The starting design is a nanobody against the guanine nucleotide exchange factor MSS4-like protein of Sarcoptes scabiei. Its structures and every change in binding described here are computed, not measured.

Target, possibly one domain of the protein: MAEPEEICEDPPLKFEVNDAGKNAINVYCKIPGCKSLVFLADCALLEQYERVLPIDKTETLVKRFWRIDNMYQFENVSFTQEADTKDGKIKYLACCDCEYGPIGFQDLDTKICYVACDRVCYADCSSR

Starting design: EVQLVESGGGLVQAGGSLRLSCVASGITISNNILAWYRQPPGNERDWVATIPGEKTYYADSVKGRFTVSRDNAKNTLYLQMNSLEPEDTATYYCWDDSYDIWGQGTLVTVSS

Backbone model:
Amino acid sequence: MAEPEEICEDPPLKFEVNDAGKNAINVYCKIPGCKSLVFLADCALLEQYERVLPIDKTETLVKRFWRIDNMYQFENVSFTQEADTKDGKIKYLACCDCEYGPIGFQDLDTKICYVACDRVCYADCSSR
Amino acid sequence: EVQLVESGGGLVQAGGSLRLSCVASGITISNNILAWYRQPPGNERDWVATIPGEKTYYADSVKGRFTVSRDNAKNTLYLQMNSLEPEDTATYYCWDDSYDIWGQGTLVTVSS
Repeated sequence: MAEPEEICEDPPLKFEVNDAGKNAINVYCKIPGCKSLVFLADCALLEQYERVLPIDKTETLVKRFWRIDNMYQFENVSFTQEADTKDGKIKYLACCDCEYGPIGFQDLDTKICYVACDRVCYADCSSR
Repeated sequence: EVQLVESGGGLVQAGGSLRLSCVASGITISNNILAWYRQPPGNERDWVATIPGEKTYYADSVKGRFTVSRDNAKNTLYLQMNSLEPEDTATYYCWDDSYDIWGQGTLVTVSS
């Protein structure tokens, strides 16, 4: 179903944010069976940040990210290929265990990492 | 135009083996996340196995008995099922994460 080009309303959040604006619960790889922990609760700020990611061999606009300023807060993330984009140089992020990606990117100028809220799991992603 | 088509299901005696196939069309599966699910009669769909590249993951109930694999040249996902038990009776579906699509399913019946 196509959505309007304008932002009418964001869909309801499938996850909770704590009083500090950070993830209220642990964040996991979305791949069924992987169960890799990406980062613990209280690590990442929710941020509205529009970025196109190459998802499933297409480019898709992503509007909500978990922002992590210190890469050492990740439990299991791989920094993969570099890309030159019109918004700067980045490295894509992937699951360290199963290599699923891109789940986000690191801005190579600021070193800030962004993980797409919809490319990770907050509960059991094996249910379909 | 994107389709997944399962085949290879049938009736088999407990202890037997079957190999299921899932042929993809309209997409190339080489870098996609592919999984097998099954729906036992009267129950919800259960996860069976996932192959998100070269790694494989299995539900505890099938570990050691089932093997998921992929043949990129044939654009086909496989599920080798050995040492089948009556509890494995279900309709088996393949699933592609990229397009969030399912096949029509193939029925496996394991008799005692």

Residues are numbered sequentially along each chain, not by an antibody scheme. The nanobody sits on a patch of target loops. Its CDR1 residue I33 lies against target Y100, while in CDR2, P52 meets target I31 and Y57 meets target C98. Framework W47 covers target P32, G33 and S126. Target R128 is flanked by the binder's framework residues Y37 and W102 and by W95 of CDR3. Also in CDR3, D97 forms a salt bridge with target K30.

Each trial makes a substitution in the running best, initially this design, and carries it forward only if predicted binding improves.

## Trial 1: Y57S

Problem: Tag the Y57S variant, altered in CDR2, as predicted to be better, worse or tied.

Solution: Worse. The binder's Y57 rests against target C98, whereas the serine variant cannot be placed reliably on the target. Serine is small and polar, and probably offers too little nonpolar surface to replace the ring.

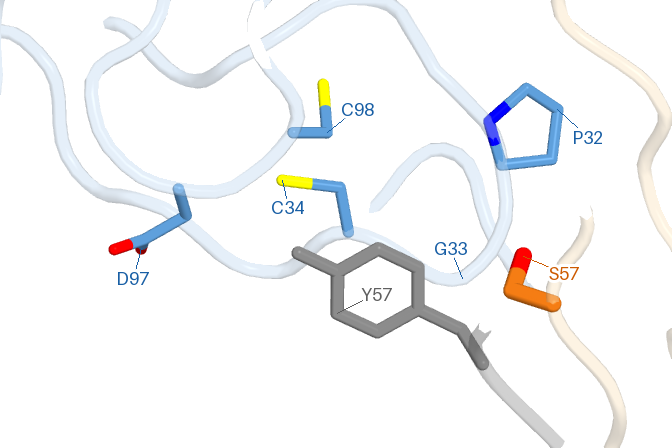
Y57S near target P32, G33, C34, D97 and C98, with the old side chain in gray, the new one in orange and target residues in blue. Only one of the repeated predictions is pictured each time, with dashes for its possible hydrogen bonds; the text follows the consensus of the predictions, so the two can differ.

## Trial 2: Y57W

Problem: How would Y57W change the predicted interaction with the target?

Solution: It would weaken it. Tryptophan keeps an aromatic side chain where tyrosine meets target C98, yet no dependable pose emerges. The double ring may be too bulky here, so more surface is not necessarily helpful.

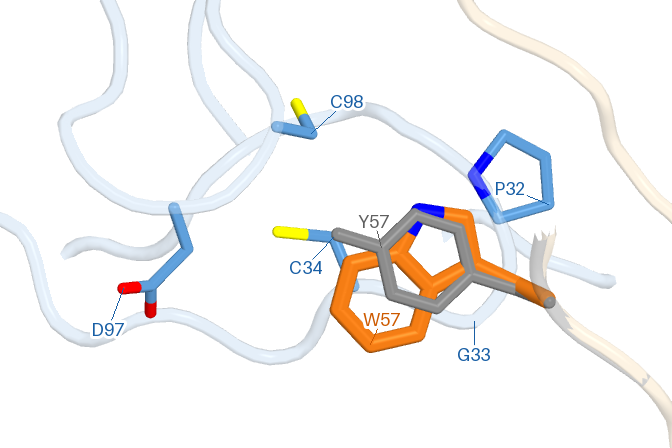
Y57W laid onto the earlier design's pose, near target P32, G33, C34, D97 and C98.

## Trial 3: W95R

Problem: Is the W95R variant, altered in CDR3, predicted to bind the target more strongly?

Solution: No, it appears to bind far more weakly. The binder's W95 lies against target R128, and with arginine in its place the pose becomes uncertain. An electron-rich ring suits a positively charged neighbour, while a second arginine would be expected to repel it.

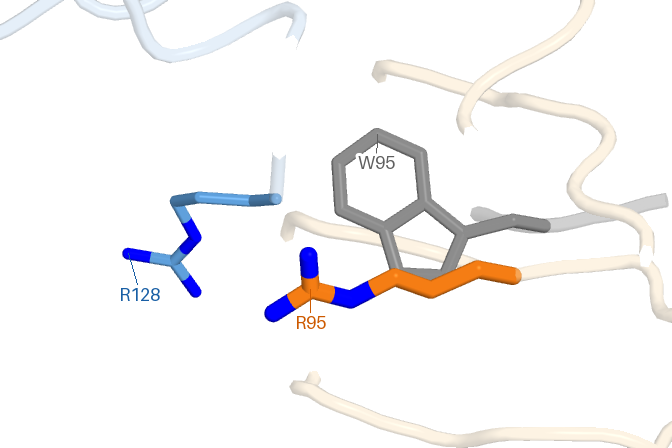
W95R beside target R128.

## Trial 4: K55Y

Problem: Does K55Y, in CDR2, make predicted binding better, worse or about equal?

Solution: About equal. The binder's K55 only grazes target C98. In the variant, binder Y55 and G53 make backbone hydrogen bonds to target D56, but these bring no clear net gain, and the starting design remains the running best.

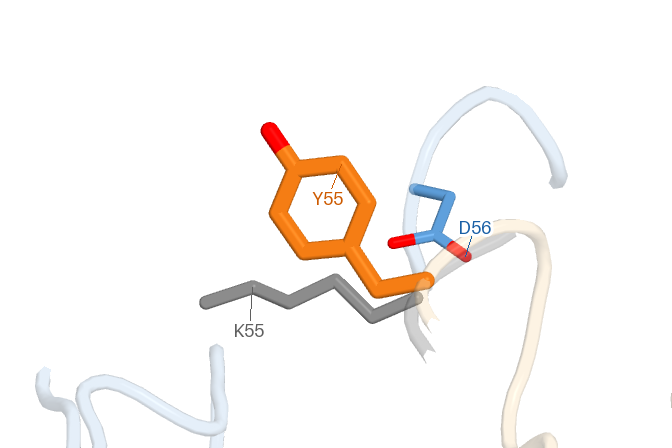
K55Y near target D56, with the old binder laid onto the new pose.

## Trial 5: I33R

Problem: What would I33R, in CDR1, do to the modelled interaction?

Solution: It would weaken it. The binder's I33 presents a compact nonpolar surface to the ring of target Y100, and the arginine variant has no convincing placement. A long, charged side chain is probably a poor substitute in this close hydrophobic contact.

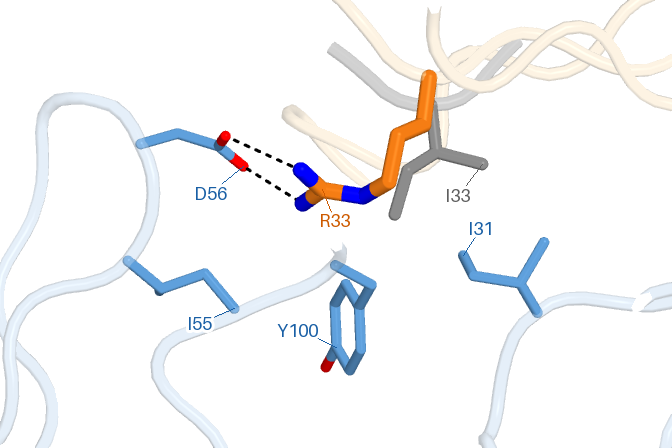
I33R near target I31, I55, D56 and Y100.

## Trial 6: P52Y

Problem: Is the P52Y variant, altered in CDR2, expected to bind more strongly?

Solution: Yes, it is predicted to bind more strongly. Proline touches target I31, while tyrosine keeps that contact and extends to target Y100. The pose shifts, and binder T50 now sits against target P32. The larger ring plausibly helps by spanning neighbouring hydrophobic side chains, though the shift may contribute too. P52Y is carried forward as the running best.

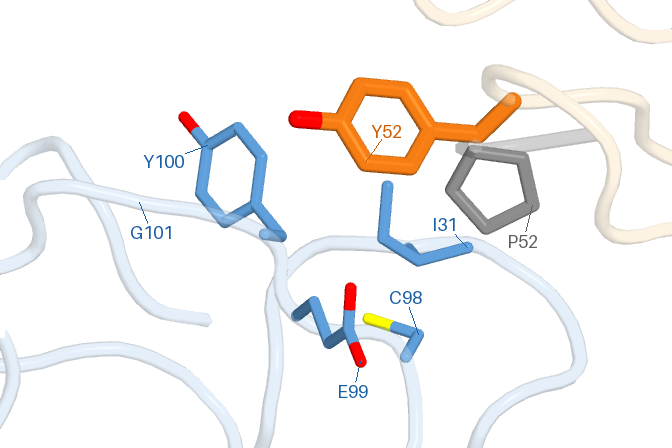
P52Y among target I31, C98, E99, Y100 and G101.

## Trial 7: N31D

Problem: Tag the predicted result of N31D, in CDR1, as better, worse or a tie.

Solution: A tie. The binder's N31 has no lasting contact with the target, and aspartate adds a salt bridge to target K57. An exposed charge pair may barely repay the water it displaces, which could explain the lack of benefit. N31D is not kept.

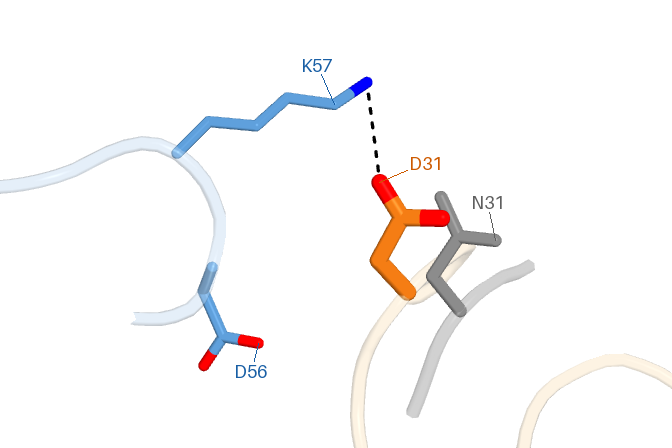
N31D near target D56 and K57.

## Trial 8: K55Y

Problem: With P52Y now in place, how would K55Y change the predicted interaction?

Solution: It likely wouldn't change it. Here the binder's K55 lies against target C98. Tyrosine keeps that contact, and also touches and hydrogen bonds to target E99. Giving up a positive charge near that glutamate may offset the additions. Lysine stays in the running best.

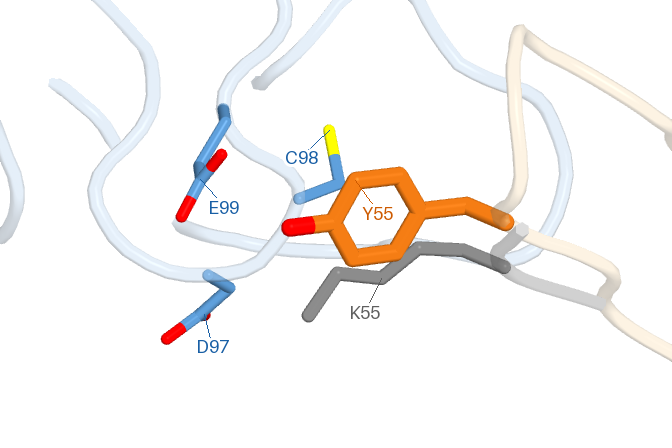
K55Y beside target D97, C98 and E99.

## Trial 9: T50R

Problem: Is the T50R variant, altered in CDR2, predicted to bind more strongly?

Solution: No, it appears to bind far more weakly. The binder's T50 nestles against target P32 and hydrogen bonds to its backbone. With arginine, the complex has no trustworthy pose. Threonine supplies a hydroxyl and a methyl group at short range, in a space that probably cannot take a long, charged chain.

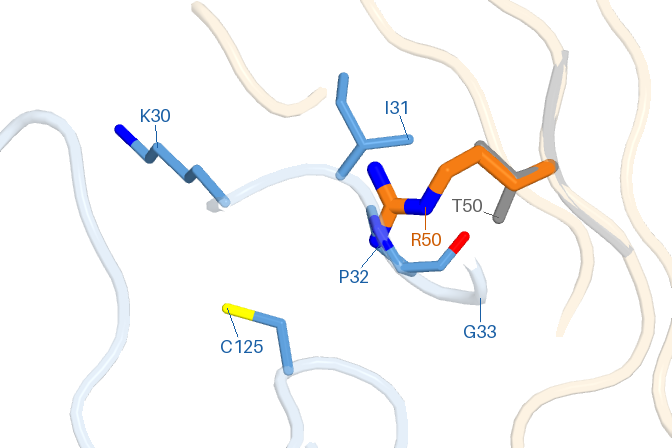
T50R laid onto the earlier design's pose, near target K30, I31, P32, G33 and C125.

## Trial 10: S30D

Problem: Would you label S30D, in CDR1, a predicted gain, loss or tie?

Solution: A tie. Neither serine nor aspartate at binder position 30 holds a persistent contact with the target. The added charge seems to have no partner, and S30D is left behind.

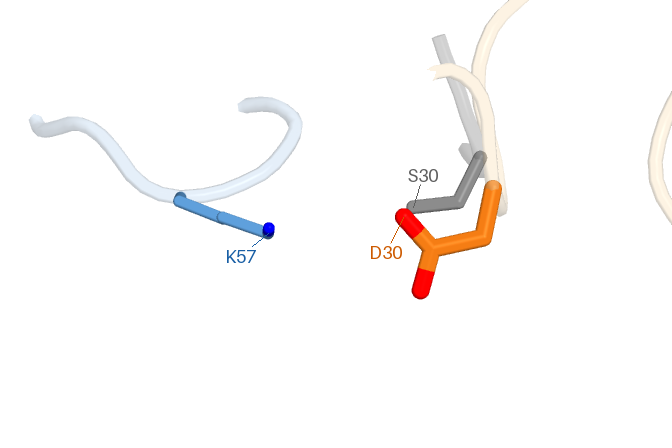
S30D with target K57.

## Trial 11: T50Q

Problem: How would T50Q alter the computed interaction with the target?

Solution: It would weaken it greatly. Binder T50 fits against target P32 and bonds to its backbone, while the glutamine variant cannot be positioned with any assurance. Glutamine is neutral and can form hydrogen bonds, so charge alone cannot explain both results at this position. Excess length is the likelier shared problem.

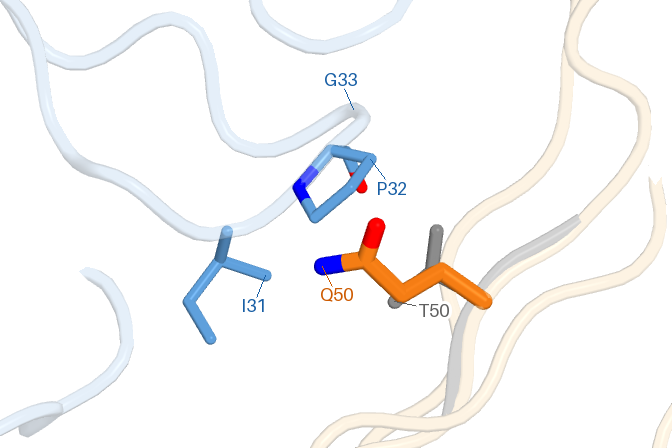
T50Q laid onto the earlier design's pose, near target I31, P32 and G33.

## Trial 12: Y57L

Problem: Is the Y57L variant predicted to bind more strongly than the running best?

Solution: Yes, it appears to bind far more strongly. The binder's Y57 spreads across target I31, G33, C34 and C98, while leucine touches only G33 and C34. Meanwhile binder Y52 comes against target C98 and hydrogen bonds to its backbone, and binder K55 meets target E99.

Leucine seems to retain useful nonpolar surface, which serine lacks, while leaving room for its neighbours to settle. A residue can thus touch less of the target and still improve the predicted interface. The running best becomes P52Y+Y57L.

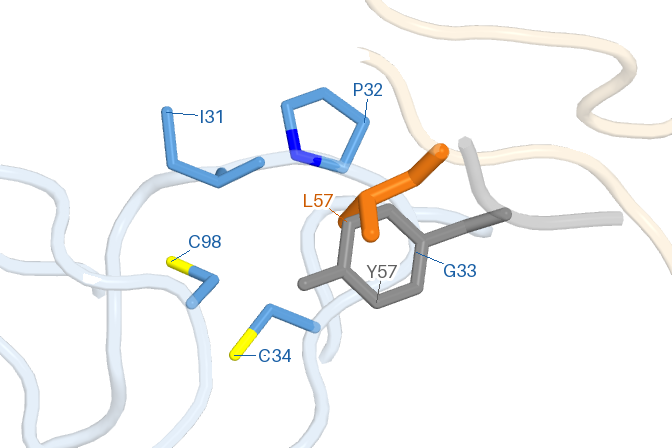
Y57L near target I31, P32, G33, C34 and C98.

## Trial 13: W95Y

Problem: Tag the W95Y variant as better, worse or tied in predicted binding.

Solution: Worse. The binder's W95 touches both target P32 and R128. Tyrosine stays against R128 and adds a hydrogen bond to it, and binder D97 gains a salt bridge to the same arginine, but position 95 no longer reaches P32. Tryptophan's broader ring appears to be worth more than these polar additions.

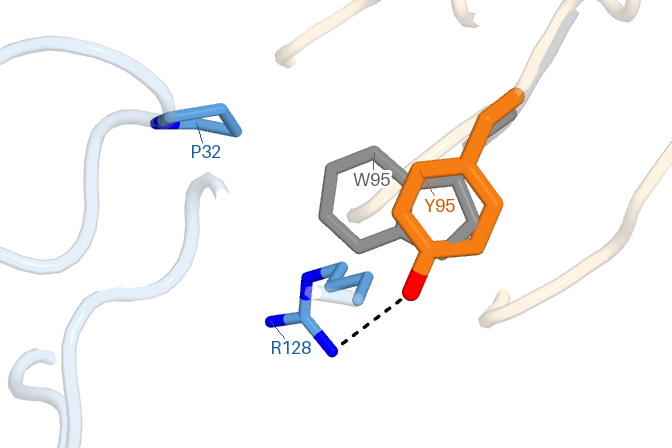
W95Y with target P32 and R128.

## Trial 14: Y52V

Problem: What effect would Y52V have on the predicted interaction?

Solution: It would weaken it greatly. The binder's Y52 lies against target I31, C98 and Y100 and hydrogen bonds to the C98 backbone. Valine still touches I31 and Y100 but loses C98 altogether. It is short and has no hydroxyl, so it presumably cannot bridge the same span.

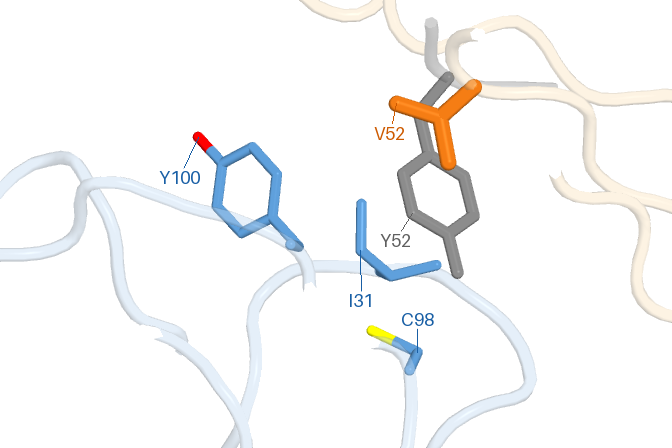
Y52V among target I31, C98 and Y100.

## Trial 15: Y52P

Problem: Is Y52P, which restores the starting residue while keeping L57, predicted to strengthen binding?

Solution: No, the variant appears to bind far more weakly. Proline retains target I31 but gives up tyrosine's contacts with target Y100 and C98, including the hydrogen bond. Elsewhere, binder K55 touches target C98 and bonds to the backbone of target D97, and binder Y37 bonds to the backbone of target S126. These gains do not compensate, so L57 does not make Y52 dispensable.

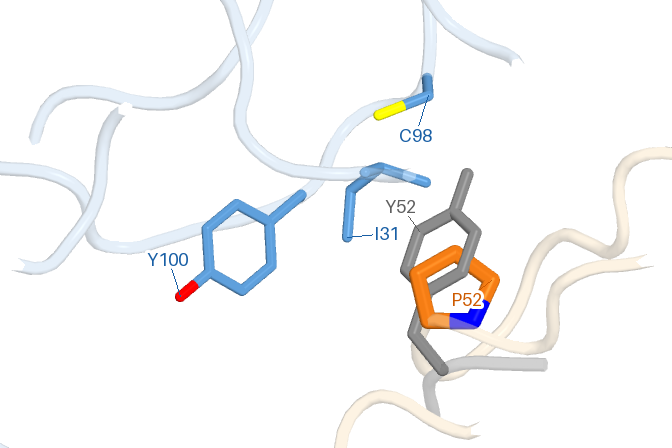
Y52P near target I31, C98 and Y100.

## Trial 16: L57F

Problem: Is the prediction for L57F better, worse or a tie?

Solution: Worse. Leucine covers target G33 and C34, and phenylalanine adds target I31 and C98, much as tyrosine does here. However, binder Y52 loses its hydrogen bond to the C98 backbone, and binder I33 loses touch with target K30. Binder Y37 also moves its hydrogen bond from the backbone of target C125 to that of S126. This supports the inference that a ring at position 57 competes with Y52 for room beside C98.

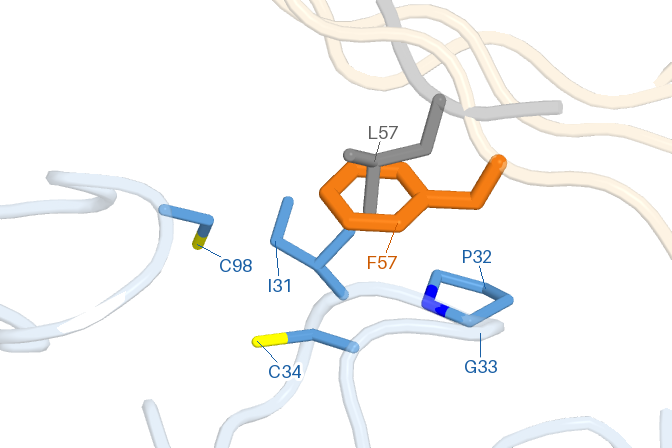
L57F near target I31, P32, G33, C34 and C98.

## Trial 17: L57P

Problem: How would L57P change the modelled interaction?

Solution: It would weaken it greatly. Proline gives up leucine's hold on target G33 and C34 and merely brushes target I31 and P32. Binder K55 also loses its nonpolar contact with target E99. Proline probably projects too little to fill the site, and its rigid backbone may disturb CDR2.

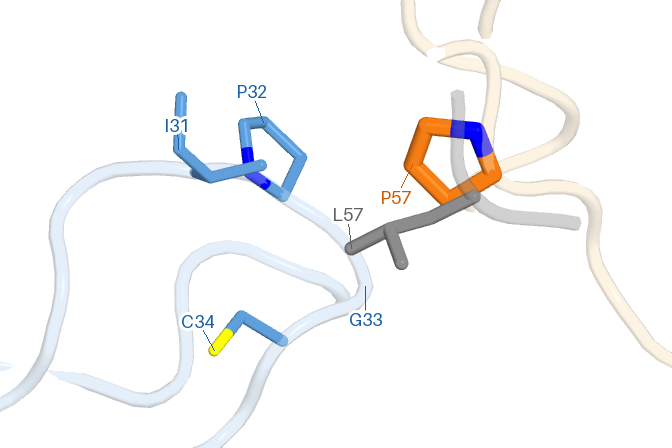
L57P near target I31, P32, G33 and C34.

## Trial 18: D97Y

Problem: Is the D97Y variant, altered in CDR3, expected to bind more strongly?

Solution: No, it is predicted to bind more weakly. The binder's D97 forms a salt bridge with target K30, whereas tyrosine simply lies against that lysine. Binder I33 gains contact with target P32, but binder R45 loses its hydrogen bond to the backbone of target R128. The lost charge pairing is a likely cause, although the lost hydrogen bond may share the blame.

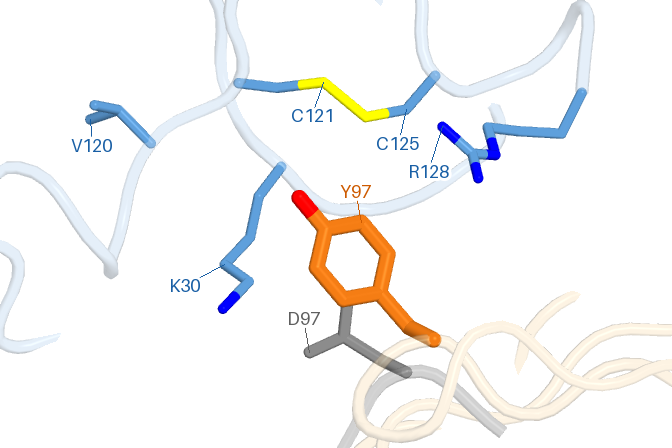
D97Y near target K30, V120, C121, C125 and R128.

## Trial 19: Y52I

Problem: Tag the Y52I variant as predicted to be better, worse or tied.

Solution: Worse, by a large margin. Like valine, isoleucine touches target I31 and Y100 but loses tyrosine's contact and hydrogen bond with target C98. Hydrophobic character alone seems insufficient. Since proline, valine and isoleucine all lack both the aromatic ring and the hydroxyl, these trials cannot separate the value of the two.

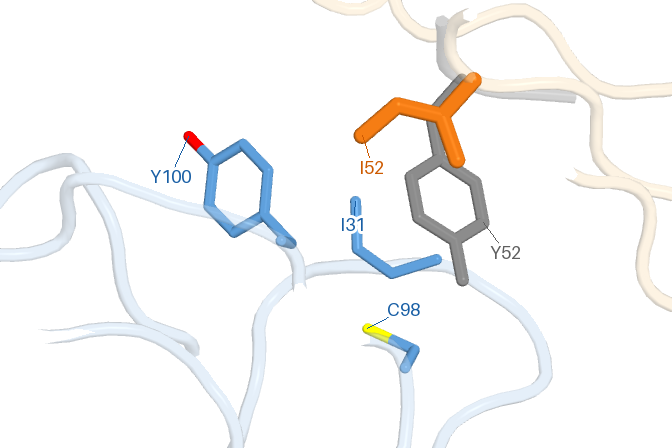
Y52I among target I31, C98 and Y100.

## The overall best

The best design is P52Y+Y57L, which is predicted to bind far more strongly than the starting design, with a confidently modelled interface.

Final sequence: EVQLVESGGGLVQAGGSLRLSCVASGITISNNILAWYRQPPGNERDWVATIYGEKTLYADSVKGRFTVSRDNAKNTLYLQMNSLEPEDTATYYCWDDSYDIWGQGTLVTVSS

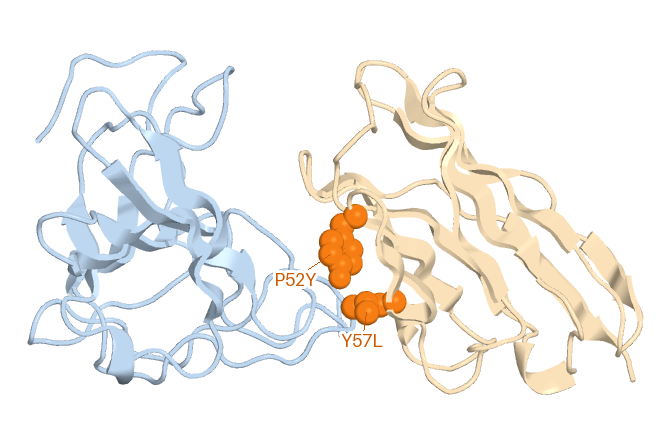
The whole final complex, with the target in pale blue, the binder in pale orange and the side chains changed by P52Y+Y57L as orange spheres.

## What this target wants from a binder

The predictions favor a closely fitted CDR2. Binder position 52 does best with tyrosine, which spans target I31, C98 and Y100 and bonds to the C98 backbone. Position 57 suits a medium-sized aliphatic side chain, leucine, over target G33 and C34. Position 50 prefers the short threonine that bonds to the backbone of target P32.

Around this core, the predictions favor nonpolar I33 against target K30, I31 and Y100, the broad ring of W95 between target P32 and R128, and acidic D97 paired with target K30. Binder W47 covers target P32, G33 and S126, while binder Y37, R45, D100 and W102 gather around target R128, although none of these binder positions is varied here.

The predictions disfavor long side chains at binder position 50, small nonpolar ones at 52, and aromatic rings, serine or proline at 57. They also disfavor arginine at 33 or 95 and tyrosine at 95 or 97. Aspartate at 30 or 31 and tyrosine at 55 make little predicted difference, so an added contact is useful only when the interface as a whole gains from it.